Our target is Lipoprotein.

Here is its sequence: MKLFAAAGLMALTLVGCGSAPTQQDNYMDASFELCNTEVKVYSVSDDGRVRIVCADGSKFALRSEATLETMRNINADYCSGEGLSKFNESQRYYQFRCKSGETISINK

And here is the starting binder: QSFKELMEEIERMSPEEAYAQLSEENRRLYEELVAAAGDDREAFMQAAFQIAIERGITRETFGLLRHLYFARLAEQQQ

Computed backbone of the complex, before any changes:
């Protein structure tokens, strides 16, 4: 099924050089999706933790690429898909805020 | 509008249309990035993203730069 996806996906593969996205590609895309505008800070620590700060002050701290999928699920489940303005991943907790909501903490 | 939706719109443009949408400053930026990176996709992407952060380049401009570069690389695979 997915191998026969719409013609638009074929156009994307022709433009994209045929290479699979790297971890950095995924973080670049996530930065622009999370920030919606300009990215002011992007840094990766020695142990692979990522910090993103947007021009509007929104902040995201995640510990791995797998956290991106978790953030998408949190946005859908807690934010009705409207987006996050804050996300902080600790060892045992996710702390986050929807764009129009309060700060919420949940266990990992 | 999500970044993925924006990229879909940009990727429907011809390379000529995408280049025309760039400001004169960002056309010069594109040419400099290509001159520095050549066919090295990772070098182009890293440099473009770093400049987007340093100069506050919009995601629309970043998407146009990426589209132009990938179209150039696609032509070279023939």
């Amino acid at each position: 099924m997915k191998l026969f996806a719409a013609a638009g996906l074929m156009a994307l593969t022709l433009v994209g050089c045929g290479s699979a996205p790297t971890q950095q590609d995924n973080y670049m895309d996530a930065s622009f999706e999370l920030c919606n505008t300009e990215v002011k800070v992007y840094s990766v620590s020695d142990d692979g933790r990522v910090r993103i700060v947007c021009a509007d002050g929104s902040k995201f701290a995640l510990r791995s690429e797998a956290t991106l999928e978790t953030m998408r699920n949190i946005n859908a489940d807690y934010c009705s898909g409207e987006g996050l303005s804050k996300f902080n991943e600790s060892q045992r907790y996710y702390q986050f805020r929807c764009k129009s909501g309060e700060t919420i903490s949940i266990n990992k | 509008q999500s970044f993925k939706e924006l990229m879909e719109e940009i990727e429907r443009m011809s390379p000529e249309e995408a280049y025309a949408q760039l400001s004169e400053e960002n056309r010069r930026l594109y040419e400099e990035l290509v001159a520095a990176a050549g066919d090295d996709r990772e070098a182009f992407m890293q440099a473009a993203f770093q400049i987007a952060i340093e100069r506050g380049i919009t995601r629309e401009t970043f998407g146009l730069l990426r589209h132009l570069y990938f179209a150039r690389l696609a032509e070279q695979q023939q």

Every structure here is modeled, and every effect on binding is predicted rather than measured.

## Design 1: R59K, Q77W

We begin with R59K and Q77W. The binder's Arg59 rests against the target's Phe32 and Asn36 and hydrogen-bonds to the Phe32 backbone, while Gln77 grazes target Cys17. The predicted verdict: detrimental.

Lysine keeps the backbone bond and adds one to target Cys35, but it loses Asn36, and the binder shifts. Trp77 stays peripheral. Arginine's broader tip may fit better, though either substitution could be responsible.

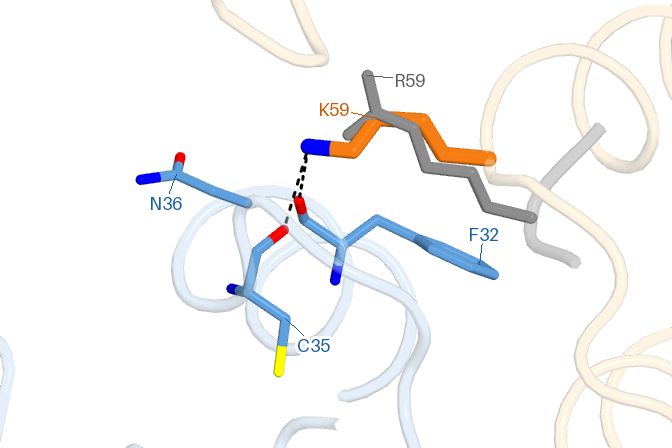
R59K, with the old side chain gray, the new one orange, and target Phe32, Cys35 and Asn36 blue. Each close-up shows one of several predicted models, with close polar atoms joined by dashes; the description keeps to bonds found in a majority of the models.

## Design 2: E11G, F49N, F70M

Back on the starting binder, take E11G, F49N and F70M. Glu11 has no lasting contact, Phe49 in helix 4 nestles among target Met28, Ser31, Phe32 and Tyr42, and Phe70 meets target Gly16 and Cys17. Together, these appear to impair predicted binding severely.

No reliable bound arrangement emerges. A small, polar asparagine probably cannot cover that largely hydrophobic patch, although the other substitutions may contribute.

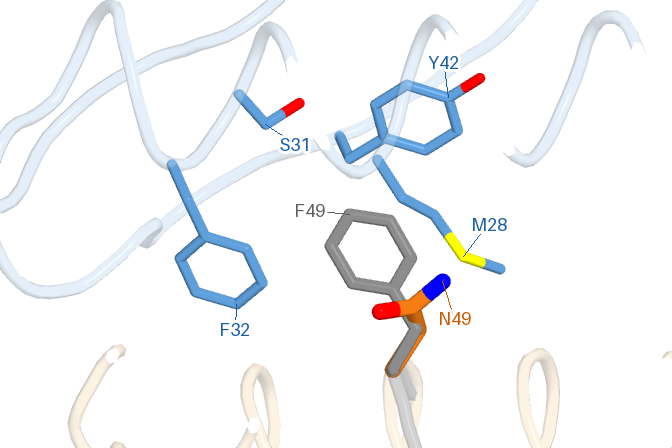
F49N, overlaid on the earlier pose, with target Met28, Ser31, Phe32 and Tyr42.

## Design 3: R41K, F62E

Next come R41K and F62E. The binder's Arg41 forms a salt bridge with target Asp25, and Phe62 in helix 5 leans on target Phe32. The pair's computed affinity trails far behind the starting binder's.

The binder cannot be placed with confidence. Lysine preserves the charge, so I suspect the glutamate, which puts a negative charge against a nonpolar ring.

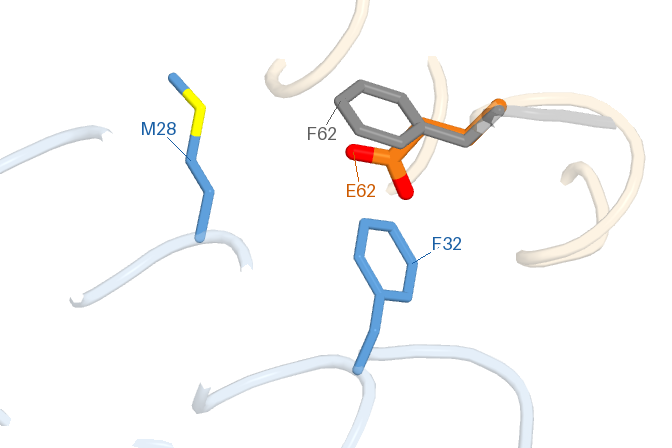
F62E, overlaid on the earlier pose, with target Met28 and Phe32.

## Design 4: M7K, R66Q

Now consider M7K and R66Q. The binder's Met7, in helix 1, has no steady partner, while Arg66 forms a salt bridge with target Asp29. According to the prediction, this variant binds better, so we carry both substitutions forward.

Lys7 takes over the bridge, Gln66 lets go, and binder Phe70 leaves target Cys17. Helix 1 may offer a better approach to Asp29.

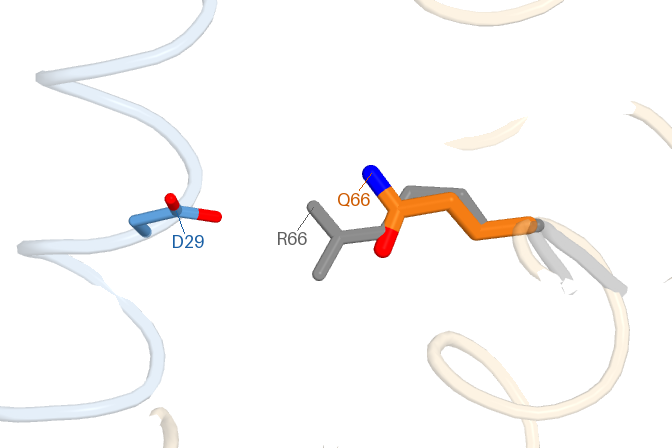
R66Q beside target Asp29.

## Design 5: F62Y

F62Y adds a hydroxyl to the binder ring lying against target Phe32. In modeled binding, this variant underperforms the best design so far.

Tyrosine still meets Phe32, and binder Gln66 gains a hydrogen bond to target Asp29. However, binder Met45 loses target Met28, and Arg59 loses its backbone bond. Accommodating the polar hydroxyl may disturb these neighbors.

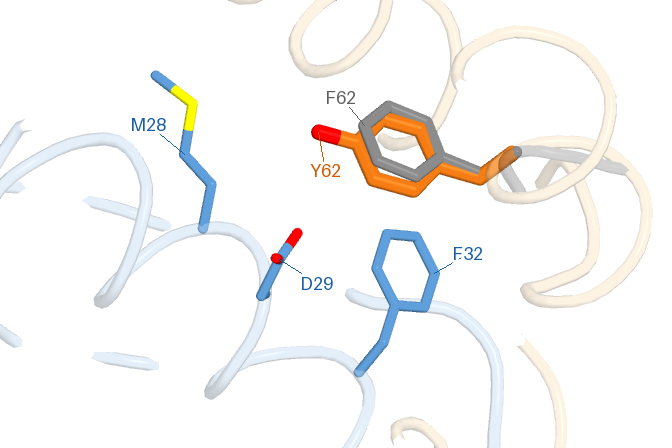
F62Y with target Met28, Asp29 and Phe32.

## Design 6: I53L, R59K

Here we have I53L and R59K. The binder's Ile53 sits on the target's Val39, Lys40 and Tyr42, and Arg59 hydrogen-bonds to target Phe32 and Asn36. The computed verdict: strongly detrimental.

There is no dependable complex to inspect. Lysine at 59 again accompanies a setback, but leucine's different branching could also spoil the fit against the target's strand.

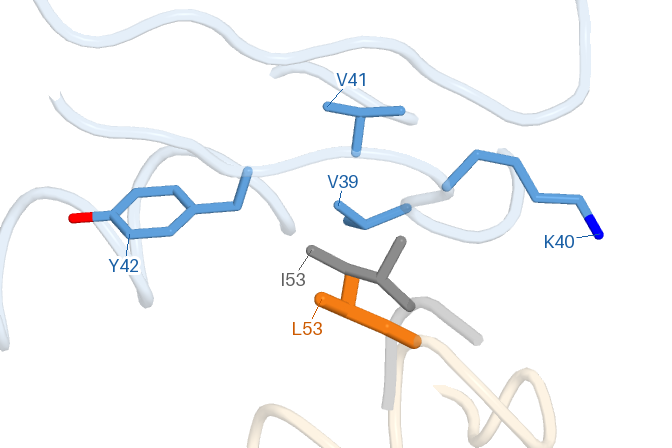
I53L with target Val39, Lys40, Val41 and Tyr42.

## Design 7: R41Y, F62W

R41Y and F62W replace the binder's bridge to target Asp25 and one of its rings on target Phe32. They appear to impair modeled binding.

Tyr41 hydrogen-bonds to Asp25, and Trp62 reaches target Met28 and Asp29 as well as Phe32. But the binder moves, bringing its Glu42 near Asp25. Trading charge attraction for repulsion plausibly outweighs the added contacts.

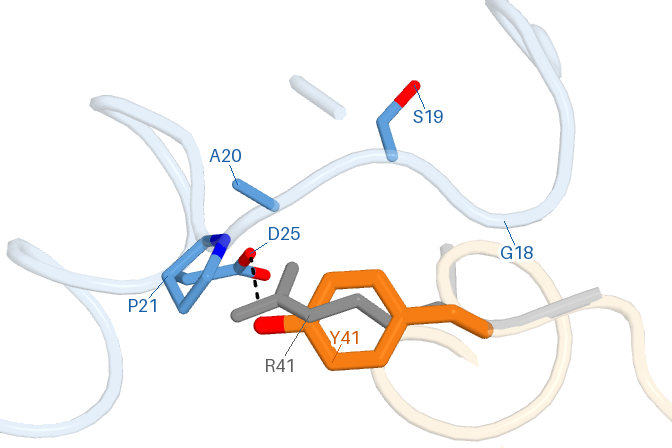
R41Y with target Asp25 and the loop from Gly18 to Pro21.

## Design 8: R41A, F49H, A52V

R41A, F49H and A52V all fall in the binder's helix 4. Arg41 pairs with target Asp25, Phe49 covers the hydrophobic patch, and Ala52 brushes target Phe32 and Val39. The expected affinity falls far below that of the best design so far.

The binder finds no convincing placement. Removing a salt bridge while making a central ring smaller and more polar may be too much.

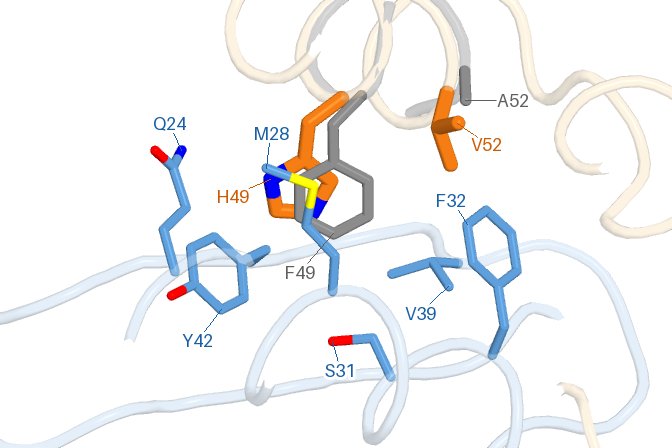
F49H and A52V, overlaid on the earlier pose, near target Met28, Phe32, Val39 and Tyr42.

## Design 9: K7M, I53V, I57L

What about K7M, I53V and I57L? The binder's Lys7 bridges to target Asp29, Ile53 lies on the target's strand, and Ile57, in a loop, skims target Phe32 and Glu38. The prediction has this variant binding worse than the best design so far.

The bridge disappears, the binder shifts, and Val53 touches target Val39 and Val41, giving up Lys40 and Tyr42. Both the lost charge and the shorter side chain could matter.

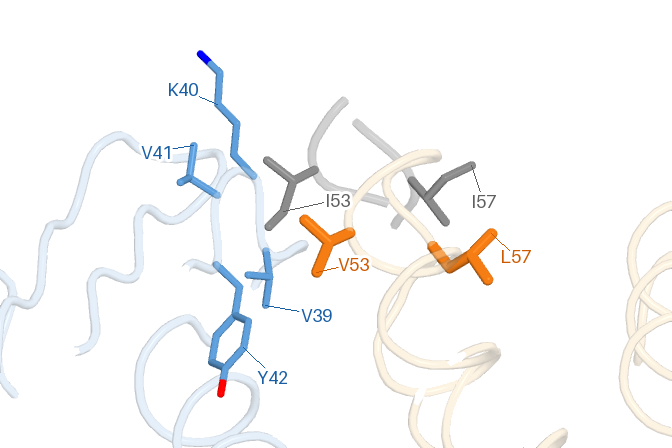
I53V and I57L with target Val39 through Tyr42.

## Design 10: N26H, I57L, G63L

Now take N26H, I57L and G63L. The binder's Asn26 and Gly63 make no consistent contact, and Ile57 only skims the target. This variant's predicted binding outperforms the best design so far, and we keep all three.

Leu63 grazes target Asp29. Binder Phe62 gains target Met28 and Gln66 bonds to Asp29, although binder Phe3 and Arg59 lose backbone hydrogen bonds. Replacing a flexible glycine may steady helix 5, but we cannot single out one substitution.

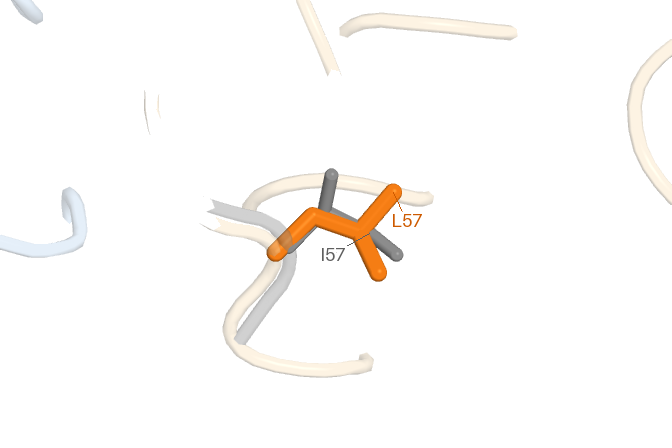
I57L, with no target residue near enough to show.

## Design 11: K7F, I53L

K7F and I53L alter the binder's bridge to target Asp29 and its contact with target Val39 and Lys40. The predicted verdict: highly detrimental.

The complex becomes too uncertain to read. Phenylalanine cannot form a salt bridge, and this is leucine's second setback at 53, so both are suspects.

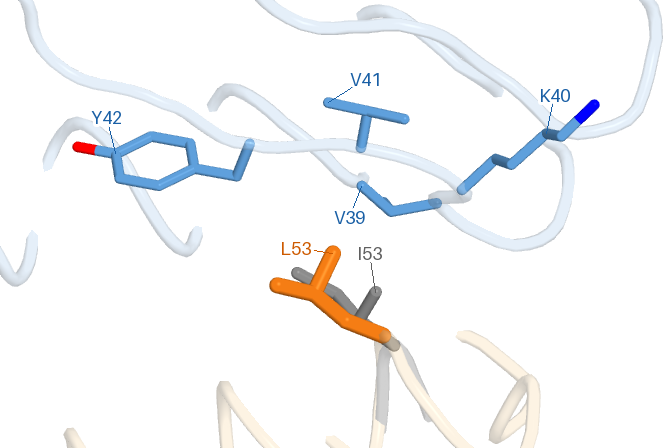
I53L, overlaid on the earlier pose, with target Val39 through Tyr42.

## Design 12: R41E, L57A, R59H

Consider R41E, L57A and R59H. The binder's Arg41 pairs with target Asp25, Leu57 brushes target Phe32 and Glu38, and Arg59 holds target Phe32 and Asn36. This combination appears to weaken computed binding greatly.

The binder shifts, Glu41 loses contact, and His59 keeps Phe32 without the Asn36 hydrogen bond. Asp25 probably repels the glutamate, and histidine may lack the reach.

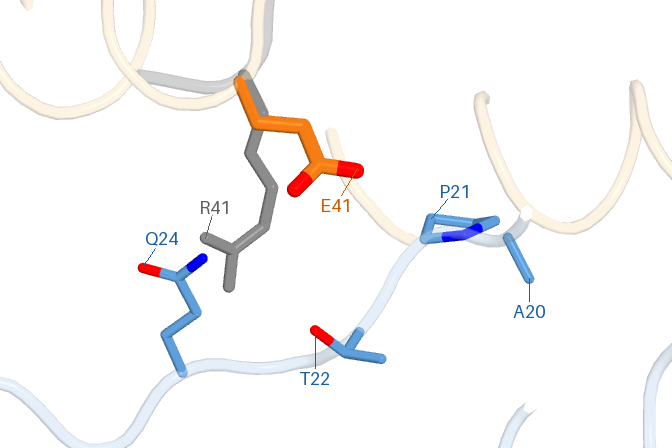
R41E with target Ala20, Pro21, Thr22 and Gln24.

## Design 13: I53V, E54S

I53V and E54S change neighbors in the binder's helix 4. Ile53 rests on target Val39 and Lys40, while Glu54 has no regular target partner. The predicted affinity trails that of the best design so far by a wide margin.

Yet valine keeps both partners, and Ser54 stays uninvolved. Binder Gln66 loses its bond to target Asp29, but the contacts don't explain so large a drop.

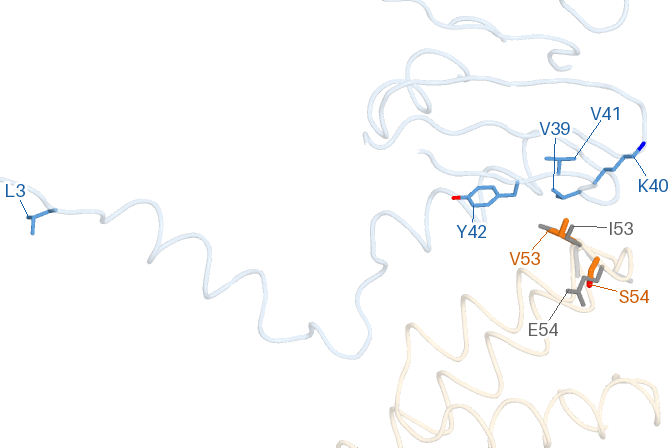
I53V and E54S with target Leu3 and Val39 through Tyr42.

## Design 14: Q50L, I53V, Q66Y

Next are Q50L, I53V and Q66Y. The binder's Gln50 has no stable contact, Ile53 meets target Val39 and Lys40, and Gln66 bonds to target Asp29. According to the prediction, this variant binds far worse than the best design so far.

The binder moves, Val53 retains only Val39, and Tyr66 leaves Asp29. Thinner packing and the missing hydrogen bond may both contribute.

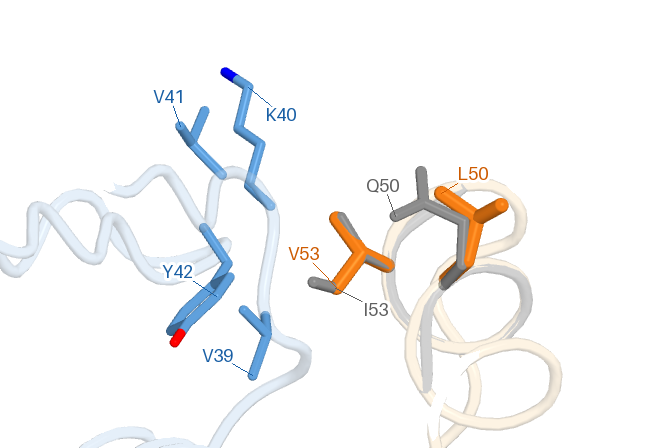
I53V and Q50L with target Val39 through Tyr42.

## Design 15: F3L

F3L replaces a ring in the binder's helix 1 that lies across target Asp29, Phe32 and Glu33. Its modeled binding underperforms the best design so far.

Leucine touches the same residues, but the binder shifts, regaining Arg59's backbone bond and losing Gln66's bond to Asp29. A flat ring probably sits better on this target helix.

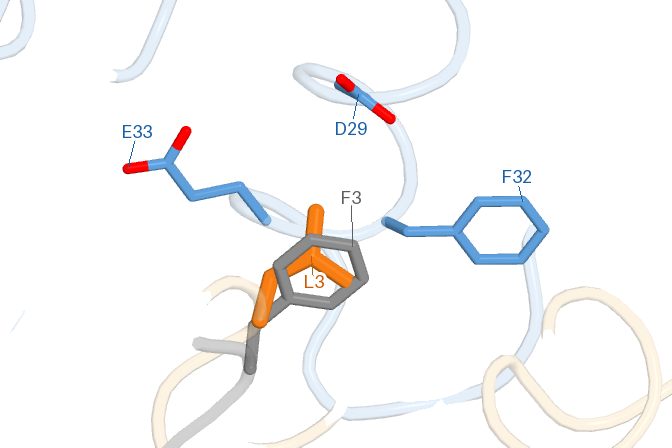
F3L with target Asp29, Phe32 and Glu33.

## Design 16: A37H

A37H changes an alanine in the binder's helix 3 that has no sustained target contact. The computed verdict: beneficial, so we keep it.

His37 makes no steady contact either, but binder Arg41 gains a hydrogen bond to the backbone of target Ala20. The benefit may therefore be indirect.

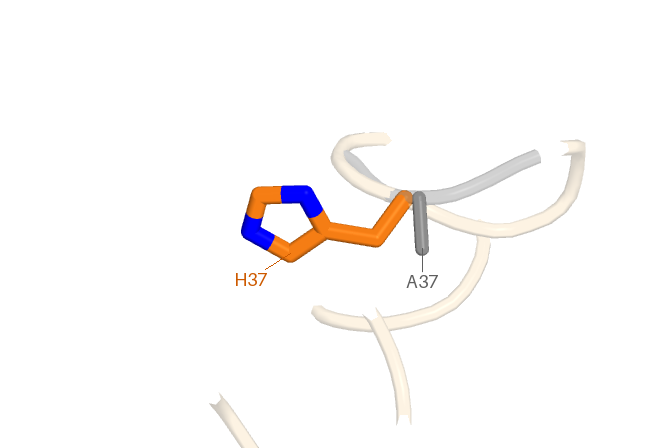
A37H, with no target residue near enough to show.

## The overall best

Design 16 comes out on top, carrying M7K, N26H, A37H, I57L, G63L and R66Q. It is predicted to bind far better than the starting binder, with a confidently modeled interface.

Here is its sequence: QSFKELKEEIERMSPEEAYAQLSEEHRRLYEELVAAHGDDREAFMQAAFQIAIERGLTRETFLLLQHLYFARLAEQQQ

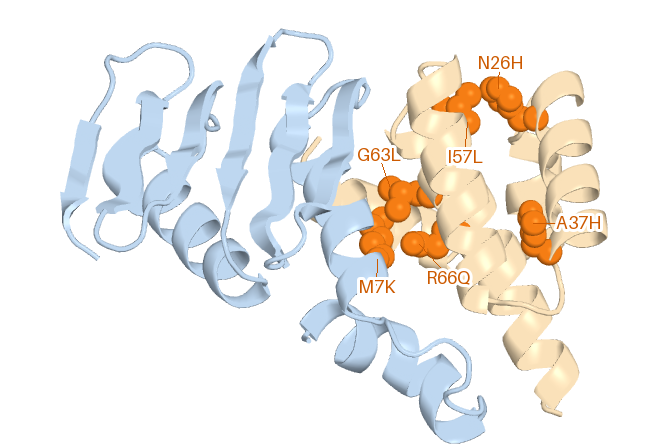
The final complex, with the target pale blue, the binder pale orange, and substituted side chains as orange spheres.

So what does this target want? The predictions favor phenylalanines at binder positions 3, 49 and 62 around target Phe32, with Met45 helping to cover target Met28. They also favor isoleucine at 53 against target Val39 and Lys40, though that position never changes alone.

Around this core, they favor polar partners: Arg41 for target Asp25 and the nearby loop backbone, Lys7 and Gln66 for target Asp29, and Arg59 for target Phe32 and Asn36.

The most direct warnings are against leucine at 3 and tyrosine at 62. With less certainty, because these substitutions come in groups, the predictions also discourage polar residues at 49, leucine or valine at 53, glutamate or tryptophan at 62, and replacing the binder's Lys7, Arg41 or Arg59.